Shaping a nanobody against an actinomycete lipoprotein

How does a binder cover a surface where nonpolar side chains, an exposed strand and a charged lysine lie side by side? That is the problem posed by our target, a lipoprotein with a Yx(FWY)xxD motif from Actinomycetes. All structures and outcomes here are computed rather than measured, reflecting how a structure prediction model rates each variant's interface.

Target sequence: MGSTKFSGSRRAIIALSFFAAALVAPSAARAESGVTGHAMTGLAAEQVTVQTRQGPMGTYLTDGQGRSLYLFEADTAGTSTCVDTCAAAWPPVITTGTPQAGSGVTADKLKTVARPDGSMQVVYDSHPLYLFVKDAKAGDTNGQGVNAFGALWWLVAPTGEAITTR

Starting nanobody: QVQLVESGGGMVQPGGSLRLSCAASGFTYSKTEETWVRRAPGKGPEWVSTIKDDGDTTDYADSVKGRFTISRDNAKNTLYLQMNSLKPEDTALYYCAKDEYNETGRDLYWGQGTQVTVSS

The predicted pose of the binder on its target:
Amino acid sequence: MGSTKFSGSRRAIIALSFFAAALVAPSAARAESGVTGHAMTGLAAEQVTVQTRQGPMGTYLTDGQGRSLYLFEADTAGTSTCVDTCAAAWPPVITTGTPQAGSGVTADKLKTVARPDGSMQVVYDSHPLYLFVKDAKAGDTNGQGVNAFGALWWLVAPTGEAITTR
Amino acid sequence: QVQLVESGGGMVQPGGSLRLSCAASGFTYSKTEETWVRRAPGKGPEWVSTIKDDGDTTDYADSVKGRFTISRDNAKNTLYLQMNSLKPEDTALYYCAKDEYNETGRDLYWGQGTQVTVSS
């Protein structure tokens, strides 16, 4: 029965509604940021901060809202291969500015890569970073060890390595 | 391997109704949780609704609560989304997903999507 931490997964499923709401908020162009036309276009700058969070599997990367970040094993050599339907399940972490390193994050490992649509995806230690659509709130790790779209998905340690425990 | 095929999309006027279906083929018996996700033009994906394998435990995004109903028929391996009182904002490509938990891990299966267009 895959009993390692699946009870948390069940609560994460309920929390998936919160993740979808969070996705809607970023798509709503951060109307409350006040930096520029906050409501005007969804073109408001999305300042991405990469942070760390402690969990049972160790320290792993999150965005500035505490949402877990994942790597995709099919993304070799820093190439982002998750597009179309894959990106609907695993939204890439998109930034319009330089990604910021929070405490515990190695700034030199933060980069960006252009996606086919011209958006810039955050990369950490050569791993393009993704969210998971079923993670509804901070601390959800529902994407850990998922087998989808031809490869496995893992949380990322601040060292840049995949966390492969389940 | 499990394949998911969505159907039932189409063009409809505001206020109208559609019923989406997601048929699974190649399915082997296991505990699953099933989900509808949508992606509107120019927007990121949005979770719509989830139903657990008991067929009774459901949850909905606030934007669709009261208008959409998720259900499943385990005997037919089919997931449904009844969409009523449709609005232009519901225009999107709708995907179904199955999250399957087994001894060797966790597999997420994802369909190709069915288009729903709500316009005059």
């Amino acid at each position: 029965m895959g009993s390692t931490k699946f009870s948390g997964s069940r609560r994460a499923i309920i929390a998936l509604s919160f993740f979808a709401a969070a996705l809607v908020a970023p798509s709503a162009a951060r109307a409350e940021s006040g930096v520029t036309g906050h409501a005007m276009t969804g073109l408001a700058a999305e300042q991405v901060t990469v942070q760390t969070r402690q969990g049972p599997m160790g320290t792993y990367l999150t965005d500035g809202q505490g949402r877990s970040l994942y790597l995709f094993e099919a993304d070799t050599a820093g190439t982002s291969t998750c597009v179309d339907t894959c990106a609907a399940a695993w939204p890439p972490v998109i930034t319009t500015g330089t990604p910021q390193a929070g405490s515990g994050v190695t700034a030199d490992k933060l980069k960006t890569v252009a996606r086919p649509d011209g958006s810039m995806q955050v990369v950490y230690d050569s791993h393009p970073l993704y969210l998971f659509v079923k993670d509804a709130k901070a601390g959800d790790t529902n994407g850990q060890g998922v087998n989808a779209f031809g490869a496995l998905w893992w949380l990322v340690a601040p060292t840049g390595e995949a966390i492969t425990t389940r | 391997q499990v394949q998911l095929v969505e159907s039932g999309g189409g063009m409809v006027q505001p206020g109208g109704s559609l019923r989406l279906s997601c048929a699974a083929s190649g399915f082997t018996y296991s505990k699953t949780e099933e989900t509808w996700v949508r992606r509107a033009p120019g927007k990121g994906p949005e979770w719509v609704s989830t139903i657990k394998d008991d067929g009774d435990t459901t949850d909905y995004a606030d934007s669709v609560k009261g208008r959409f109903t998720i259900s499943r028929d385990n005997a037919k391996n089919t997931l449904y989304l009844q969409m009523n009182s449709l609005k232009p904002e519901d225009t999107a490509l709708y995907y179904c997903a199955k999250d399957e938990y087994n001894e060797t891990g966790r597999d997420l299966y994802w369909g190709q999507g069915t288009q729903v267009t709500v316009s005059s």

Numbering is sequential along each chain, and residues belong to the binder unless marked as the target's. At the start, framework residues Val37, Pro45, Tyr95 and Trp110 cover a largely nonpolar patch. CDR3 pairs backbone to backbone with target Asn147, while Glu33 and Asp99 form salt bridges with target Lys134. Each trial is compared with the parent, the best design so far.

1. Problem: Is the nanobody a worse binder after Y101L and R106S? Solution: Yes, it is predicted to bind worse. In CDR3, Tyr101 has no lasting contact, whereas Arg106 touches target Asn142, Val146 and Asn147. The variant cannot be placed reliably, and neither change can be blamed alone.

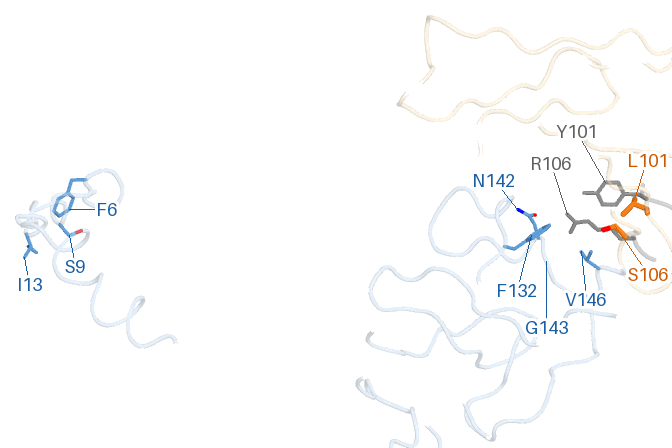
R106S and Y101L near target Asn142 and Val146, with old side chains gray, new ones orange and target residues blue. In every panel, a dashed line is a polar contact in that particular model; the text follows the consensus of the predictions, so the two can differ.

2. Problem: Does R106H gain or lose affinity? Solution: It gains predicted affinity and becomes the parent. In a shifted pose, His106 still rests on target Val146 and pairs with the backbone of target Asn147. It gives up a hydrogen bond to target Asn142, but probably relieves repulsion between arginine and target Lys134.

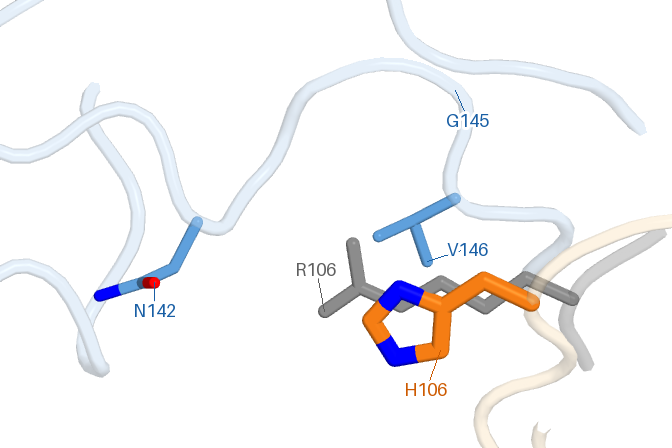
R106H near target Asn142 and Val146, with the old binder laid onto the new pose.

3. Problem: Will H106Y and D107L let the binder engage more strongly? Solution: No, far less strongly, the model predicts. Both original CDR3 residues hydrogen-bond to target Asn147. Leucine lacks aspartate's polar group, but no dependable pose emerges to show which change matters.

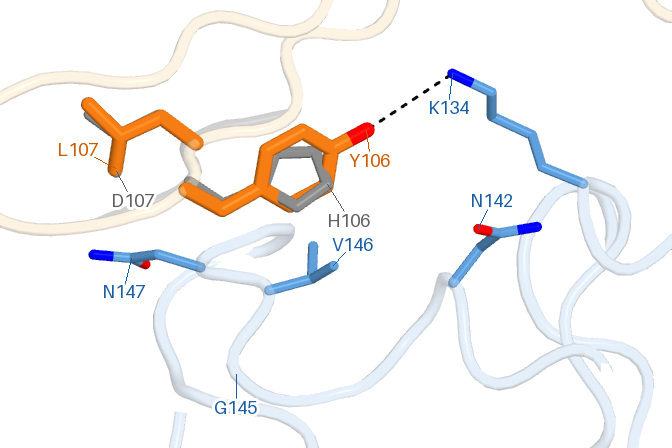
H106Y and D107L beside target Val146 and Asn147.

4. Problem: Does H106Y alone weaken or strengthen the association? Solution: It greatly weakens the modelled association, even with Asp107 intact. The larger ring may fit poorly where histidine meets target Val146, though the pose is too uncertain to tell.

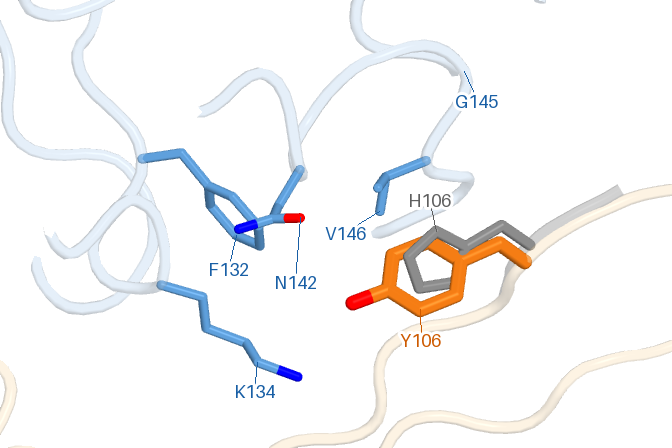
H106Y near target Gly145 and Val146.

5. Problem: Would you say D56F and L108R push affinity up or down? Solution: Sharply down, by prediction. Asp56 in CDR2 has no stable partner, while Leu108 in CDR3 nestles against target Phe132, Val146 and Ala148. Arginine there could be repelled by target Lys134, but no trustworthy pose confirms this.

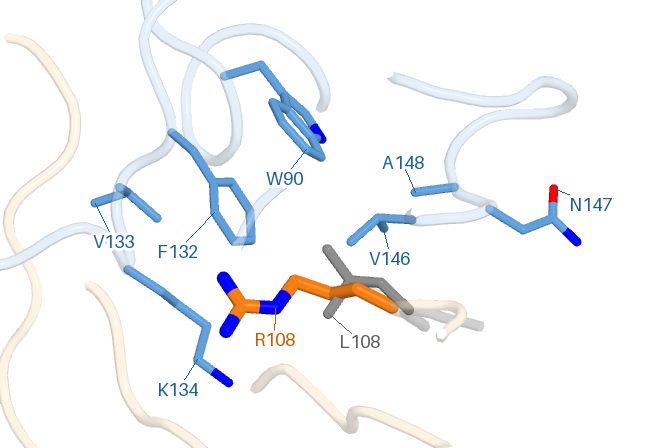
L108R among target Phe132, Lys134 and Val146, with the variant laid onto the parent's pose.

6. Problem: Is the binder worse after D54R and H106R? Solution: Yes, its computed binding is worse. Position 54 in CDR2 makes no steady contact either way. As the pose shifts, Arg106 regains its bond to target Asn142 but again sits near target Lys134, consistent with unfavorable like charges.

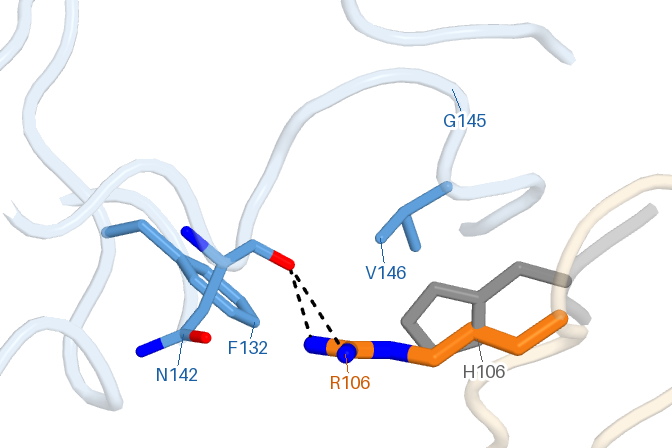
H106R near target Asn142 and Val146.

7. Problem: Does the H106K, L108V variant gain or lose affinity? Solution: It loses much of its predicted affinity. Lysine returns positive charge to 106, and valine has less reach than the leucine touching target Phe132. Either could matter, and the binder's placement is unresolved.

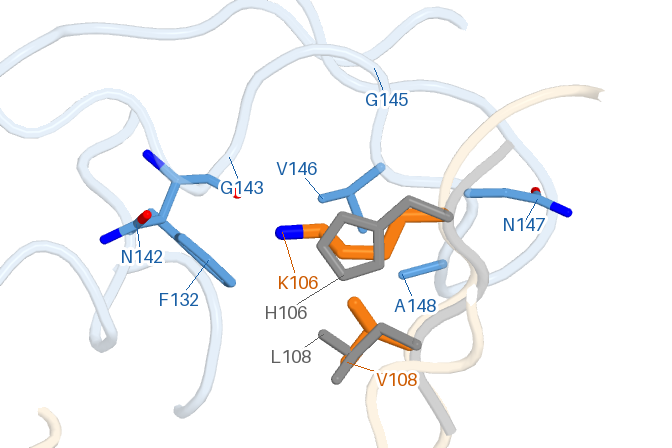
L108V and H106K near target Phe132 and Val146, with the variant laid onto the parent's pose.

8. Problem: Will D59S and L108E let the binder engage more strongly? Solution: Yes, far more strongly in the model, and both changes carry forward. Position 59 in CDR2 has no regular contact before or after. Glu108 keeps leucine's packing against target Phe132 and Val146 and adds a salt bridge to target Lys134, the likely source of the gain. In the shifted pose, Thr35 hydrogen-bonds to that lysine and Glu33 releases it.

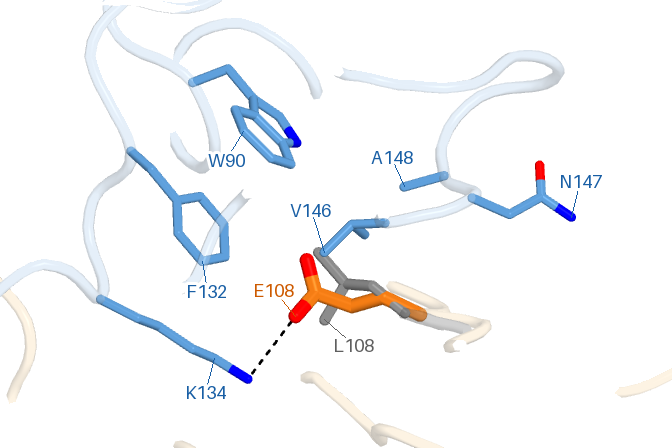
L108E among target Phe132, Lys134 and Val146.

9. Problem: Does E108N weaken or strengthen the association? Solution: It weakens the predicted association severely. Shorter and neutral, asparagine keeps the backbone pairing but loses the contact with target Phe132 and the bridge to target Lys134. Thr35 also lets go of the lysine, and the return of Glu33's bridge apparently cannot compensate.

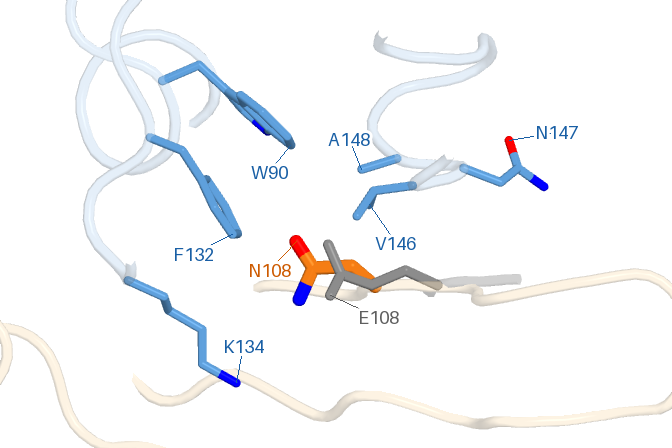
E108N near target Phe132, Lys134 and Ala148.

10. Problem: In your view, does T35Y move affinity up or down? Solution: Far down, as computed. This CDR1 position still touches target Lys134 but loses its hydrogen bond. The pose shifts and Glu33 replaces Glu108 as the lysine's partner, suggesting that the ring crowds the site.

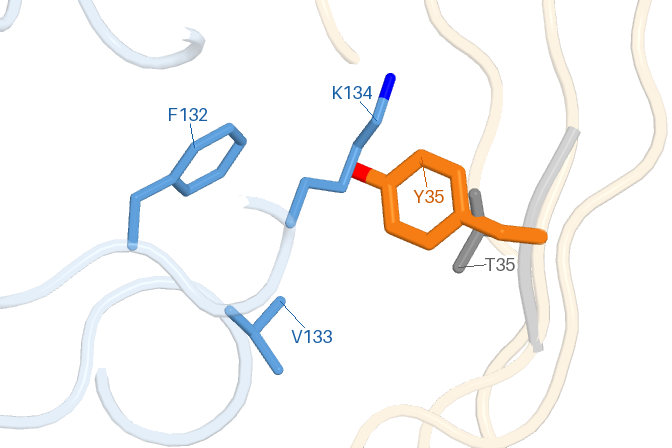
T35Y beside target Lys134, with the old binder laid onto the new pose.

11. Problem: Is the binder worse after T35W? Solution: Yes, it is predicted to be far worse. Tryptophan spreads across target Phe132, Val133 and Lys134, yet threonine's hydrogen bond and Glu108's salt bridge again disappear. Extra packing seems a poor exchange for them.

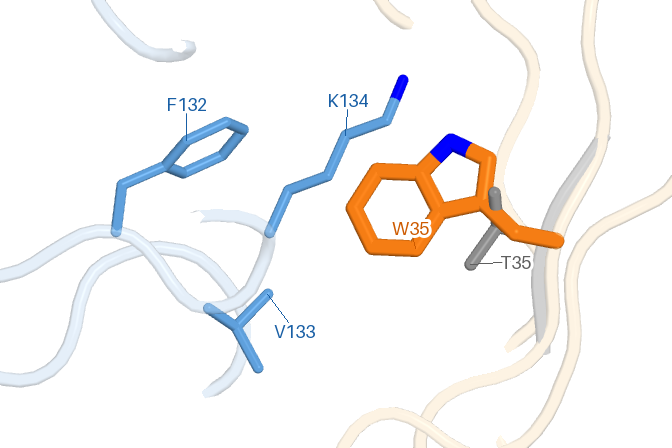
T35W beside target Phe132, Val133 and Lys134, with the old binder laid onto the new pose.

12. Problem: Does the D99T, D107L variant gain or lose affinity? Solution: It loses modelled affinity. In CDR3, position 99 trades its salt bridge with target Lys134 for a hydrogen bond, and 107 trades its hydrogen bond with target Asn147 for packing. Both exchanges may contribute.

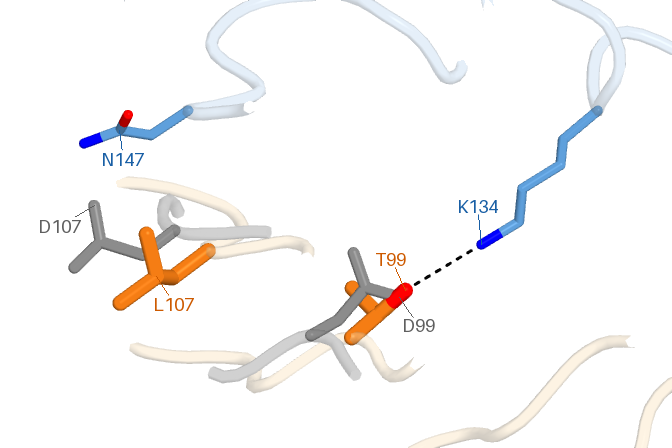
D107L and D99T with target Lys134 and Asn147.

13. Problem: Will T35S and E108F let the binder engage more strongly? Solution: No, it is expected to engage far less strongly. Ser35 only grazes target Lys134. Phe108 lies against that lysine and target Phe132, Val146 and Ala148, but cannot form a salt bridge, so the lysine loses two polar partners together.

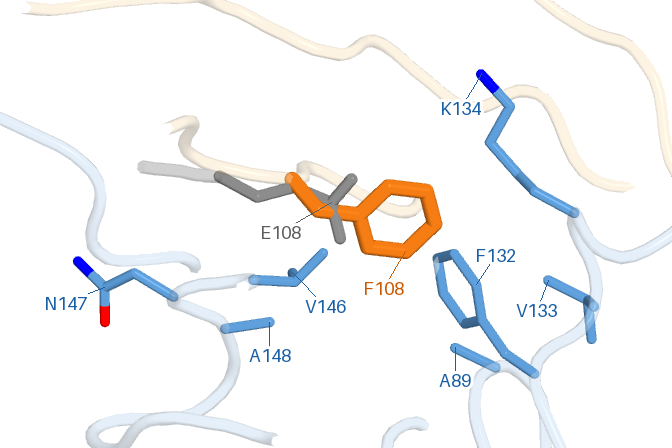
E108F among target Phe132, Lys134 and Val146.

14. Problem: Do E34D and E108M weaken or strengthen the association? Solution: They weaken it in the prediction. Position 34 in CDR1 has no persistent contact in either form. Methionine preserves glutamate's packing and backbone pairing but not its bridge to target Lys134, which again points to charge.

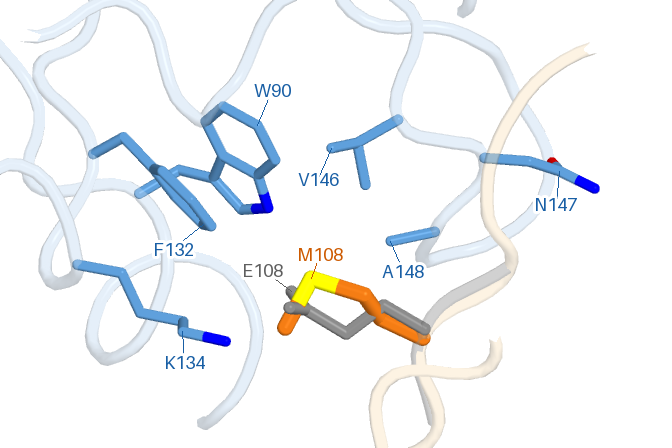
E108M near target Phe132, Lys134 and Val146.

15. Problem: What do you think, do H106I and D107H push affinity up or down? Solution: Down, according to the model. Both new residues retain the contacts with target Val146 and Asn147, so local contacts do not explain the result. The shifted pose does cost Thr35 its hydrogen bond to target Lys134.

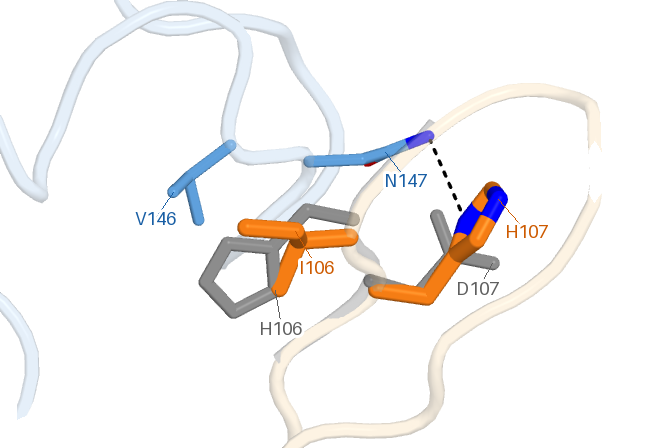
H106I and D107H beside target Val146 and Asn147, with the old binder laid onto the new pose.

16. Problem: Is the binder worse after K31P and E100V? Solution: No, it is predicted to bind better and becomes the parent. Neither position 31 in CDR1 nor 100 in CDR3 holds a target contact, before or after. The pose is different, perhaps through altered loop shape, but contacts at these positions offer no explanation.

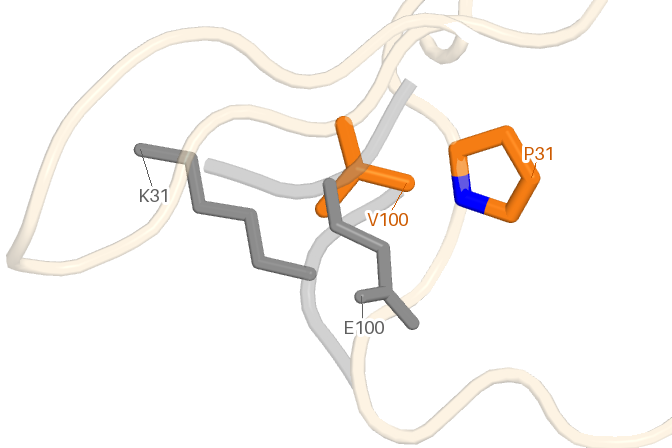
E100V and K31P, with no target residue close enough to draw.

17. Problem: Does the D99G, E108P variant gain or lose affinity? Solution: It suffers a large predicted loss. Two acids that bridge to target Lys134 are gone, and proline lacks the backbone NH used in strand pairing. These are plausible causes only, since no convincing pose remains.

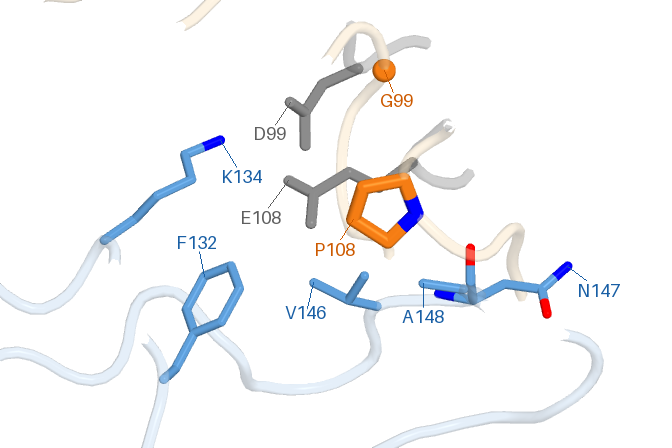
E108P and D99G near target Lys134 and Asn147, with the variant laid onto the parent's pose.

18. Problem: Will D107F and E108D let the binder engage more strongly? Solution: No, computed binding is far weaker. Phenylalanine cannot replace aspartate's hydrogen bond to target Asn147, and Asp108 may be too short to reach target Lys134. The uncertain pose leaves both explanations open.

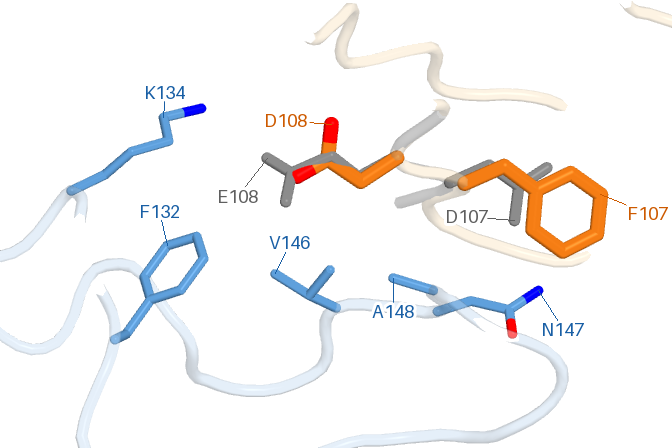
E108D and D107F near target Lys134 and Asn147, with the variant laid onto the parent's pose.

The best design is that of trial 16. It carries K31P, D59S, E100V, R106H and L108E, and is predicted to bind far better than the start, with a confidently modelled interface.

Final nanobody: QVQLVESGGGMVQPGGSLRLSCAASGFTYSPTEETWVRRAPGKGPEWVSTIKDDGDTTSYADSVKGRFTISRDNAKNTLYLQMNSLKPEDTALYYCAKDVYNETGHDEYWGQGTQVTVSS

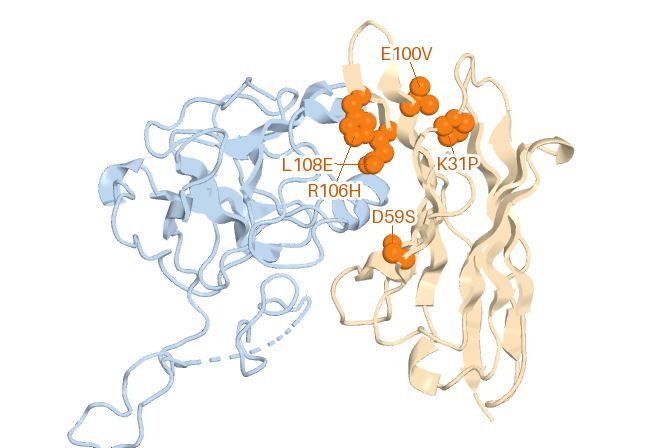
The final complex, with the target pale blue, the binder pale orange and side chains that differ from the start as orange spheres.

What, then, does this target want? The predictions favor acids around target Lys134, supplied in the final design by Glu33, Asp99 and Glu108, with compact Thr35 alongside. Glutamate seems to suit 108 because it reaches the charge while packing against target Phe132 and Val146. Along the target strand, the predictions favor His106 and Asp107, with backbone bonds from 106 and 108 to target Asn147. Nonpolar and aromatic Val37, Pro45, Tyr95 and Trp110 cover the neighboring patch, and Gln112 hydrogen-bonds to target Thr85, though no trial varies these positions.

The predictions argue against large rings at 35, tyrosine or positive charge at 106, and replacing glutamate at 108. Variants that give up the aspartate at 99 or 107 also fare worse, although each carries a second change.